Q: The target is large ribosomal subunit protein uL11 from Amniota, possibly just one domain: MPPKFDPTEVKVVKHSGSVSFDEIVNIARQMRHRSLARELSGTIKEILGTAQSVGCSIDGRHPHDIIDDINSGAIECPAS

The starting design is a 71-residue minibinder: SPEFIGRMVLKLADVVRELLDKKSRKEIRKILHKIVREKAKGRDARILLFKADAILAMLSIPKEKEDAANN

Structure prediction before any mutation:
């Protein structure tokens, strides 16, 4: 399986908001009761999609890369 | 309507960025929620209220002196 090729550098503007994945998970937990997702991973993906829309990076990576890793199982999300 | 949701998310983020140094988080949240309620109903409103709170939380995270490592 070829690694996802990063075409030299990330285009996300870092001072728009660089957020750690741990912070995304914490936000998801705080908002879980307001989420329609059945699992925390769904809530996390909703927040990552929002981050992509506003131009935030996650640990220096594009949010869609994190979403892809969650979907493939390369990143395991807490159940709660 | 994904197009509508996307436009609203950008507007909500702009509002937060404009007001973070002028108003409290509570006041900003009220403003975001008012905008959502005026523009959306039902499921769209629920989605946007969720996204508004997420945007405010992400943009309000205090930046420590570790920002040099955020790349």
């Amino acid at each position: 399986m070829p690694p996802k090729f990063d075409p030299t550098e990330v285009k996300v503007v870092k001072h728009s908001g660089s957020v750690s994945f741990d912070e995304i998970v914490n936000i998801a937990r705080q908002m879980r009761h307001r989420s329609l997702a059945r699992e925390l991973s769904g809530t996390i993906k909703e927040i990552l999609g929002t981050a992509q829309s506003v131009g935030c990076s996650i640990d220096g990576r594009h949010p869609h890369d994190i979403i892809d890793d969650i979907n493939s199982g390369a990143i395991e999300c807490p159940a709660s | 309507s994904p197009e509508f949701i996307g436009r609203m998310v950008l507007k909500l983020a702009d509002v937060v960025r404009e007001l973070l140094d002028k108003k409290s988080r509570k006041e900003i949240r009220k403003i975001l929620h008012k905008i959502v309620r005026e523009k959306a109903k039902g499921r769209d409103a629920r989605i946007l209220l969720f996204k508004a709170d997420a945007i405010l939380a992400m943009l309000s995270i205090p930046k420590e002196k570790e920002d040099a490592a955020n790349n």

How does it sit?

A: Mainly on its third helix. Binder F50, A54, I55, A57 and M58 cover a largely nonpolar helical surface that includes target I27, M31, I47, T50 and V54. Binder D53 forms a salt bridge with target R34, while binder R17, from helix 1, hydrogen-bonds to the backbone of target V54. All structures and binding effects here are computed, with none measured experimentally. Each step is compared with the parent, the best design so far.

Q: What do the binder changes D14Y and I55M do?

A: They are predicted to be advantageous, giving a new parent. Position 14, on helix 1, has no stable contact either way. M55 keeps isoleucine's contact with target V54 but leaves T50, and the pose shifts. These contacts don't explain the gain.

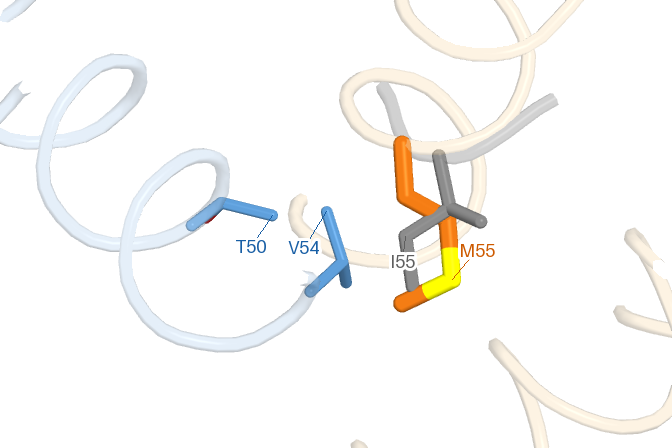
I55M near target T50 and V54, with the old binder overlaid on the new pose, the old side chain gray, the new orange and target residues blue. In every panel, a dashed line is a polar contact in that particular model; a bond that most other predictions lack is treated as absent in the text.

Q: And reverting with Y14D while adding P62I?

A: That is expected to help greatly, and both changes carry forward. Position 14 stays uninvolved. Where proline had no lasting contact, I62 nestles against target G17, S18, V19 and C56. The pose shifts, and binder K65 hydrogen-bonds to target S18's backbone. Isoleucine plausibly steadies helix 3 while engaging these loops, though its effect isn't isolated.

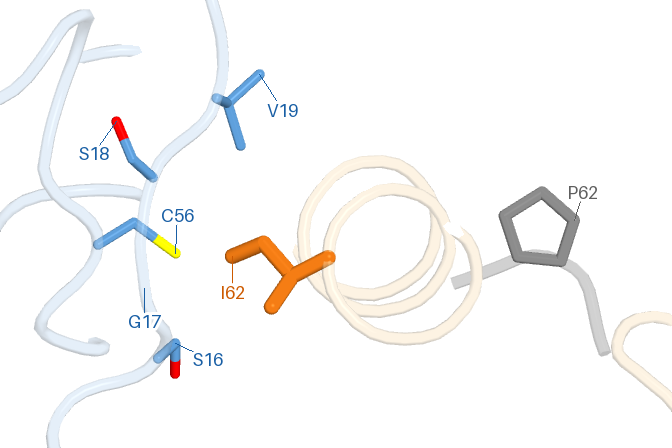
P62I beside target G17, S18, V19 and C56, with the old binder overlaid on the new pose.

Q: What about D53F with A54L?

A: The predicted effect is strongly negative. F53 still touches target M31 and R34 but cannot form the salt bridge. L54 additionally reaches target T50, while binder F50 loses target I47. Lost charge pairing or crowding could be responsible.

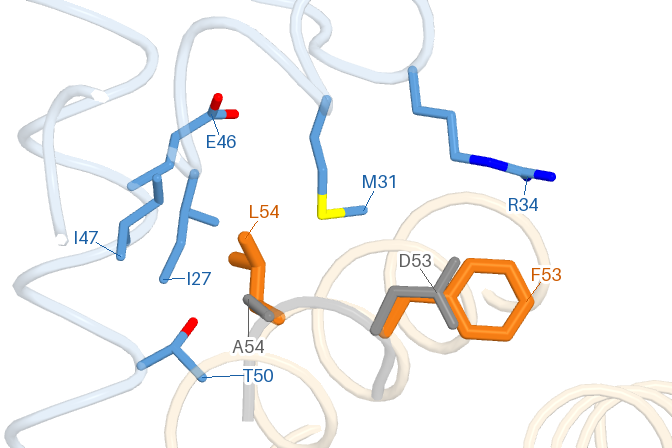
A54L and D53F near target M31, R34, I47 and T50.

Q: F50E and I62S?

A: These are expected to hurt badly. Phenylalanine spans target M31, R34, S35, T43, E46 and I47, whereas glutamate only grazes M31 and R34. Serine retains just target G17. Both polar replacements give up packing, the likely cause.

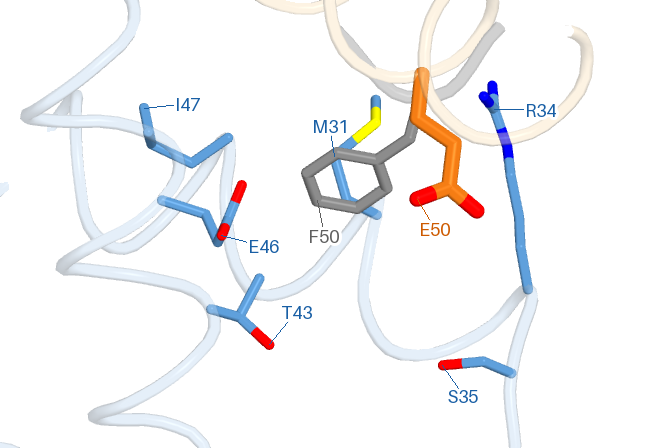
F50E amid target M31, R34, T43 and I47.

Q: How do I47E and K65Y fare?

A: They are predicted to be tolerated, without gain, so the parent stays. Binder position 47 makes no stable contact in either form. Y65 trades lysine's bond to target S18 and salt bridge with target E23 for a hydrogen bond to E23, suggesting that lysine is replaceable.

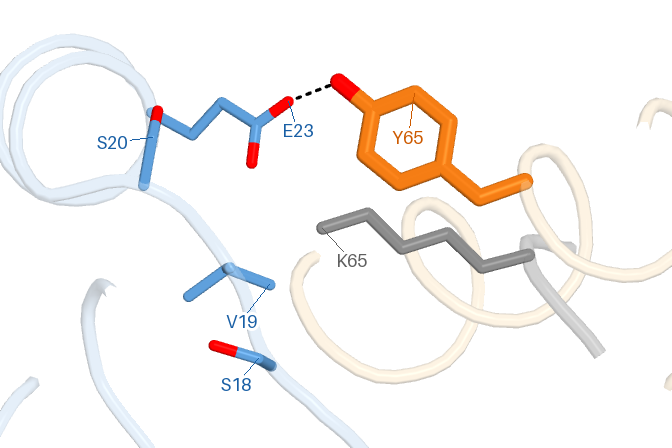
K65Y near target S18 and E23.

Q: R17K with L59F?

A: The predicted effect is neutral. K17 loses the backbone bond to target V54. F59 rests against target V54 and C56, where leucine only brushed C56, but binder I62 loses that cysteine. Gains and losses may cancel.

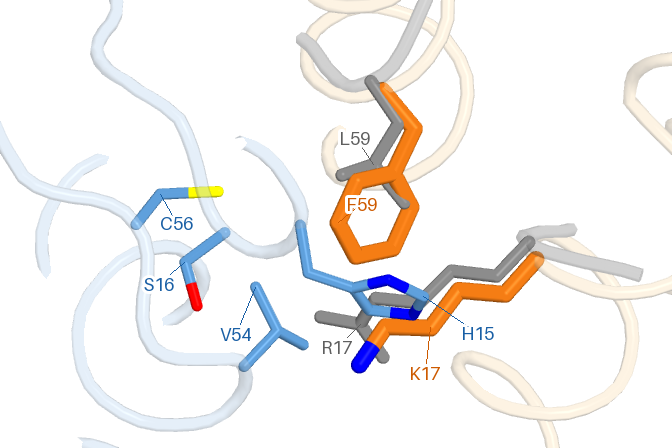
L59F and R17K near target H15, V54 and C56.

Q: What if D53W accompanies A54L?

A: That is predicted to be severely damaging. No reliable pose emerges, so the new contacts are unknown. The parent's D53 and A54 both lie against target M31, where extra bulk may not fit, and tryptophan lacks the charge to pair with target R34.

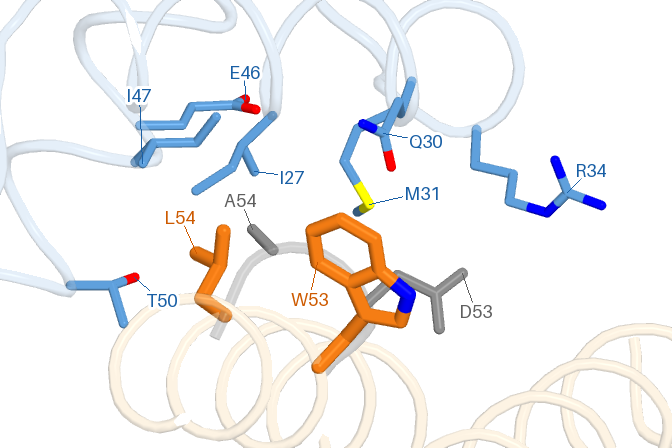
D53W and A54L with target M31, R34 and I47.

Q: A57D and L59H?

A: The pair is expected to hurt greatly. D57 still meets target I27, putting a charge against a nonpolar side chain, which is probably costly. H59 loses leucine's light touch on target C56. Binder I62 also leaves that cysteine, and binder R17 loses its backbone bond.

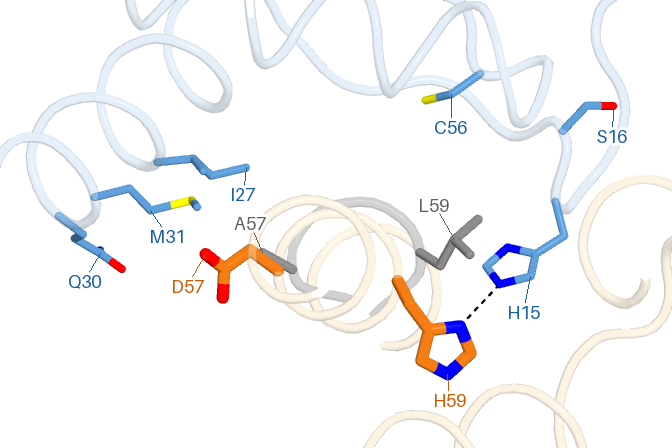
A57D and L59H near target I27 and C56.

Q: How about F50K with I61R?

A: The predicted effect is sharply negative. R61 turns simple packing against target E23 into a salt bridge, but K50 only skims target M31, R34 and L36. Losing the ring's broad contact seems to outweigh any benefit from charge pairing.

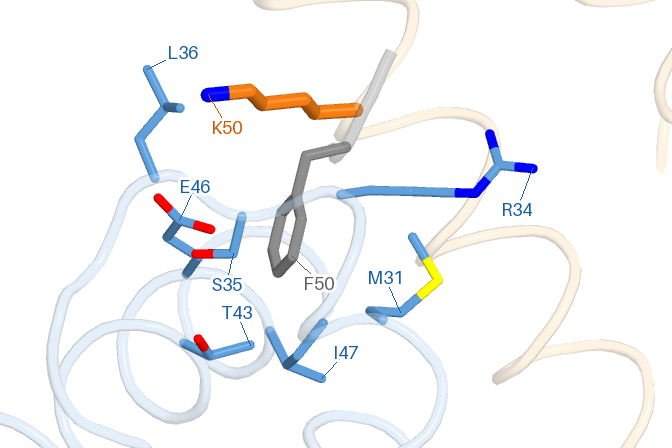
F50K amid target M31, R34, L36 and I47.

Q: M55T and M58I?

A: Little difference is expected. T55 only brushes target V54 and T50. I58 keeps target T50 and A51 and adds C56, while giving up V19, I24 and I47. Methionine's reach appears dispensable at both positions.

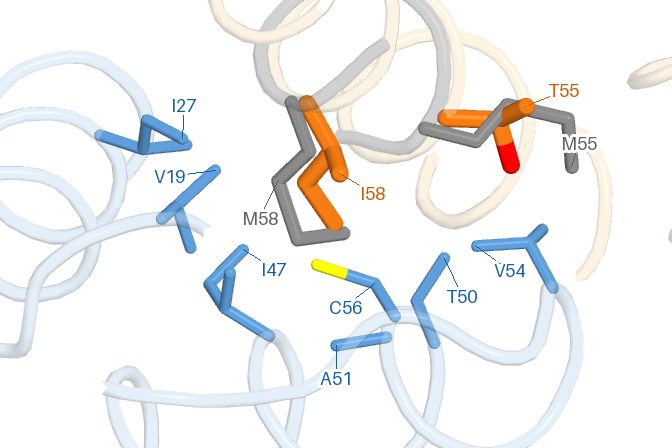
M58I and M55T near target T50, A51, V54 and C56.

Q: L10F with K51A?

A: This step is predicted to be tolerated. Before and after, binder position 10 grazes target S53, and binder position 51 grazes target T50. Such marginal contacts probably contribute little.

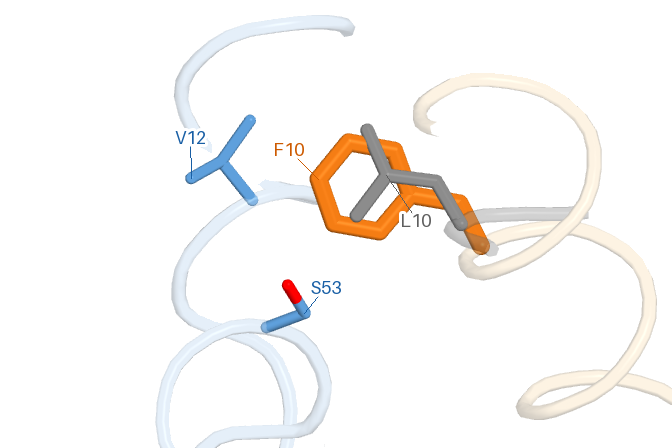
L10F beside target V12 and S53.

Q: What do A54V and M58L do?

A: They are expected neither to help nor to hurt. V54 keeps alanine's contacts and adds target T50. L58 holds target V19 and A51, exchanging I24, I47 and T50 for I27. Modest nonpolar swaps seem to fit, although binder F50 loses target I47.

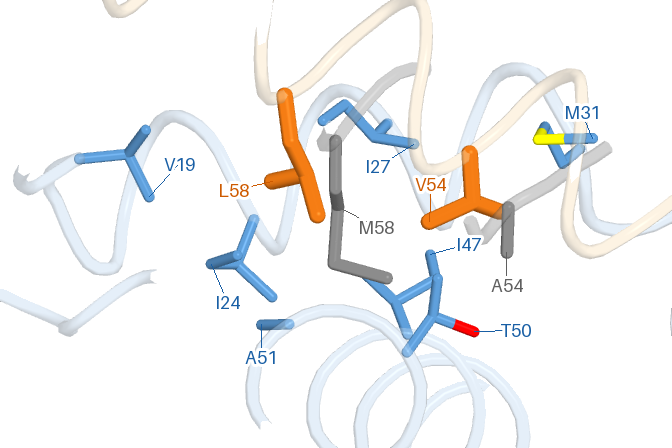
M58L and A54V among target V19, I27, M31 and T50.

Q: R17L together with M58E?

A: These are predicted to be very damaging, and no dependable pose results. Leucine cannot make arginine's side-chain hydrogen bond to target V54. Glutamate would bury a charge where methionine meets target V19, I24 and I47. Either could contribute.

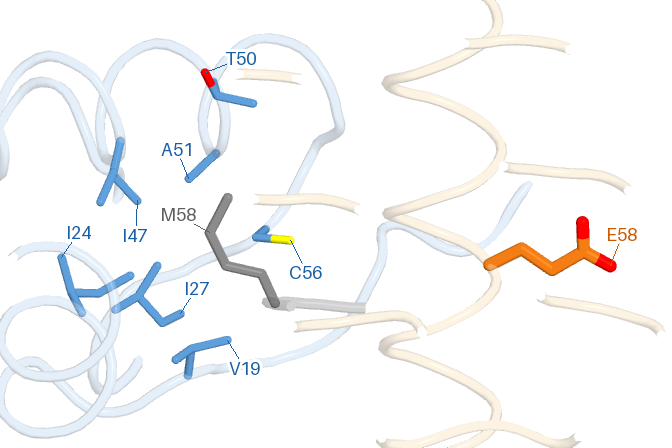
M58E near target V19, I24 and I47, with the variant overlaid on the parent's pose.

Q: And D53W with I61V?

A: A large negative effect is predicted. W53 loses the salt bridge with target R34 and scarcely reaches M31, while V61 keeps target E23 and adds I27. The pose shifts, and binder A13 and R17 release target V54. Tryptophan is the likelier cause, though it isn't changed alone.

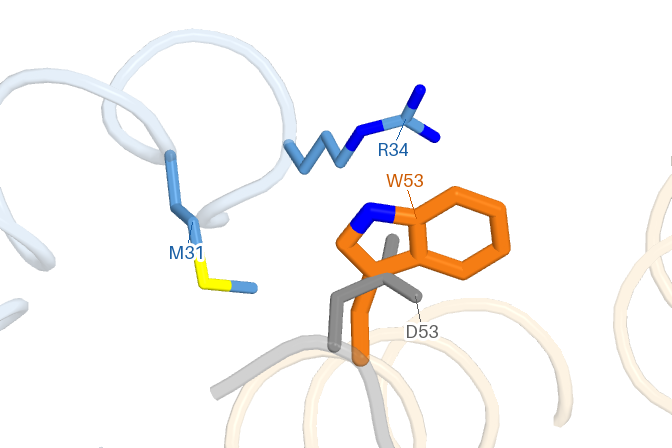
D53W beside target M31 and R34.

Q: L49F and M58L?

A: The pair is predicted to be tolerated, with no advantage. F49 loses a backbone hydrogen bond with target R34. L58 covers much the same surface as methionine, with target I27 replacing I24, which probably preserves the nonpolar fit.

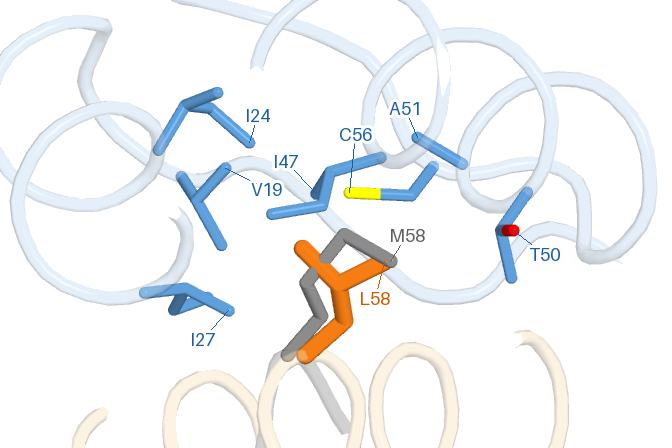
M58L among target V19, I27, I47 and A51.

Q: What about F50M with K65R?

A: That is expected to hurt. R65 preserves lysine's bonds to target S18 and E23, but M50 retains only target M31 and E46, and binder I62 loses target C56. Nonpolar character alone apparently cannot replace the ring.

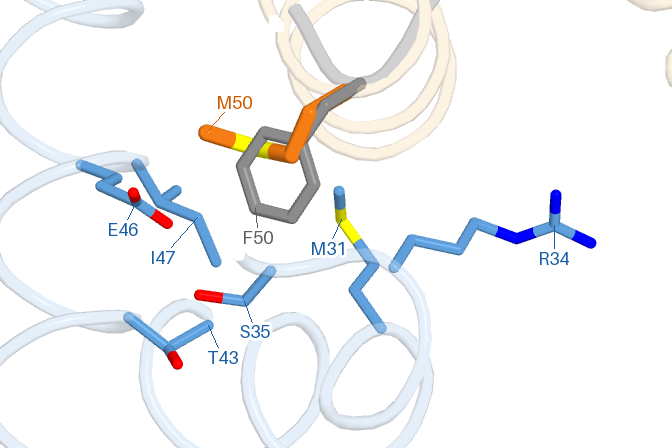
F50M amid target M31, R34, E46 and I47.

Q: R17M and D53Q?

A: They are predicted to be highly damaging. M17 loses hold of target V54, as does binder A13. Q53 hydrogen-bonds to target R34 but has no salt bridge and leaves M31. Losses at either position could explain the result.

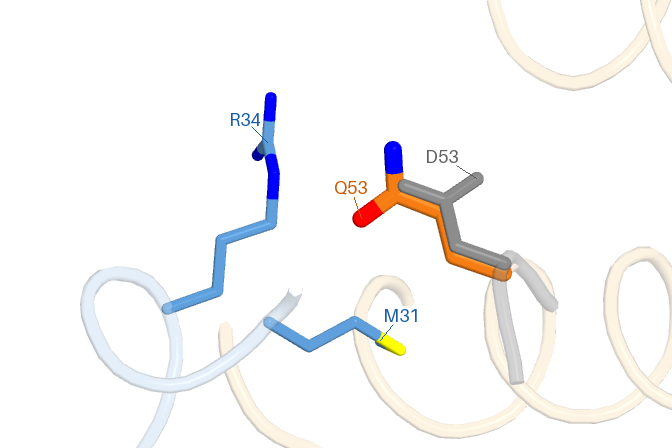
D53Q beside target M31 and R34.

Q: Which design is best overall?

A: The one from step two, which carries I55M and P62I and is predicted to bind far better than the start: SPEFIGRMVLKLADVVRELLDKKSRKEIRKILHKIVREKAKGRDARILLFKADAMLAMLSIIKEKEDAANN

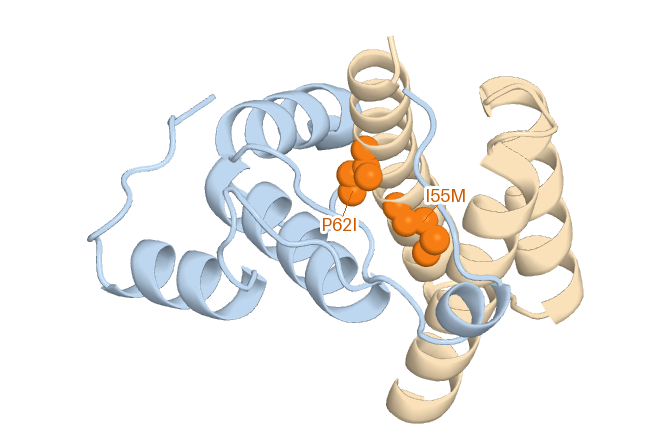
The final complex, with the target pale blue, the binder pale orange and the side chains changed by I55M and P62I as orange spheres.

Q: What does this target want from a binder?

A: The predictions favor a nonpolar face on helix 3 with polar bonds at its edges, though paired changes leave individual roles inferred. On the binder, that means an aromatic F50, small uncharged residues at 54 and 57, methionine, leucine or isoleucine at 58, and a nonpolar I62 against the target's loops. They also favor an acidic D53 facing target R34, and arginine or lysine at 17 near target V54.

Binder positions 10, 47, 49, 51, 55 and 65 appear more permissive. The predictions argue against charge at 50, 57 or 58, leucine's bulk at 54, proline or serine at 62, and removing the charge at 17 or 53.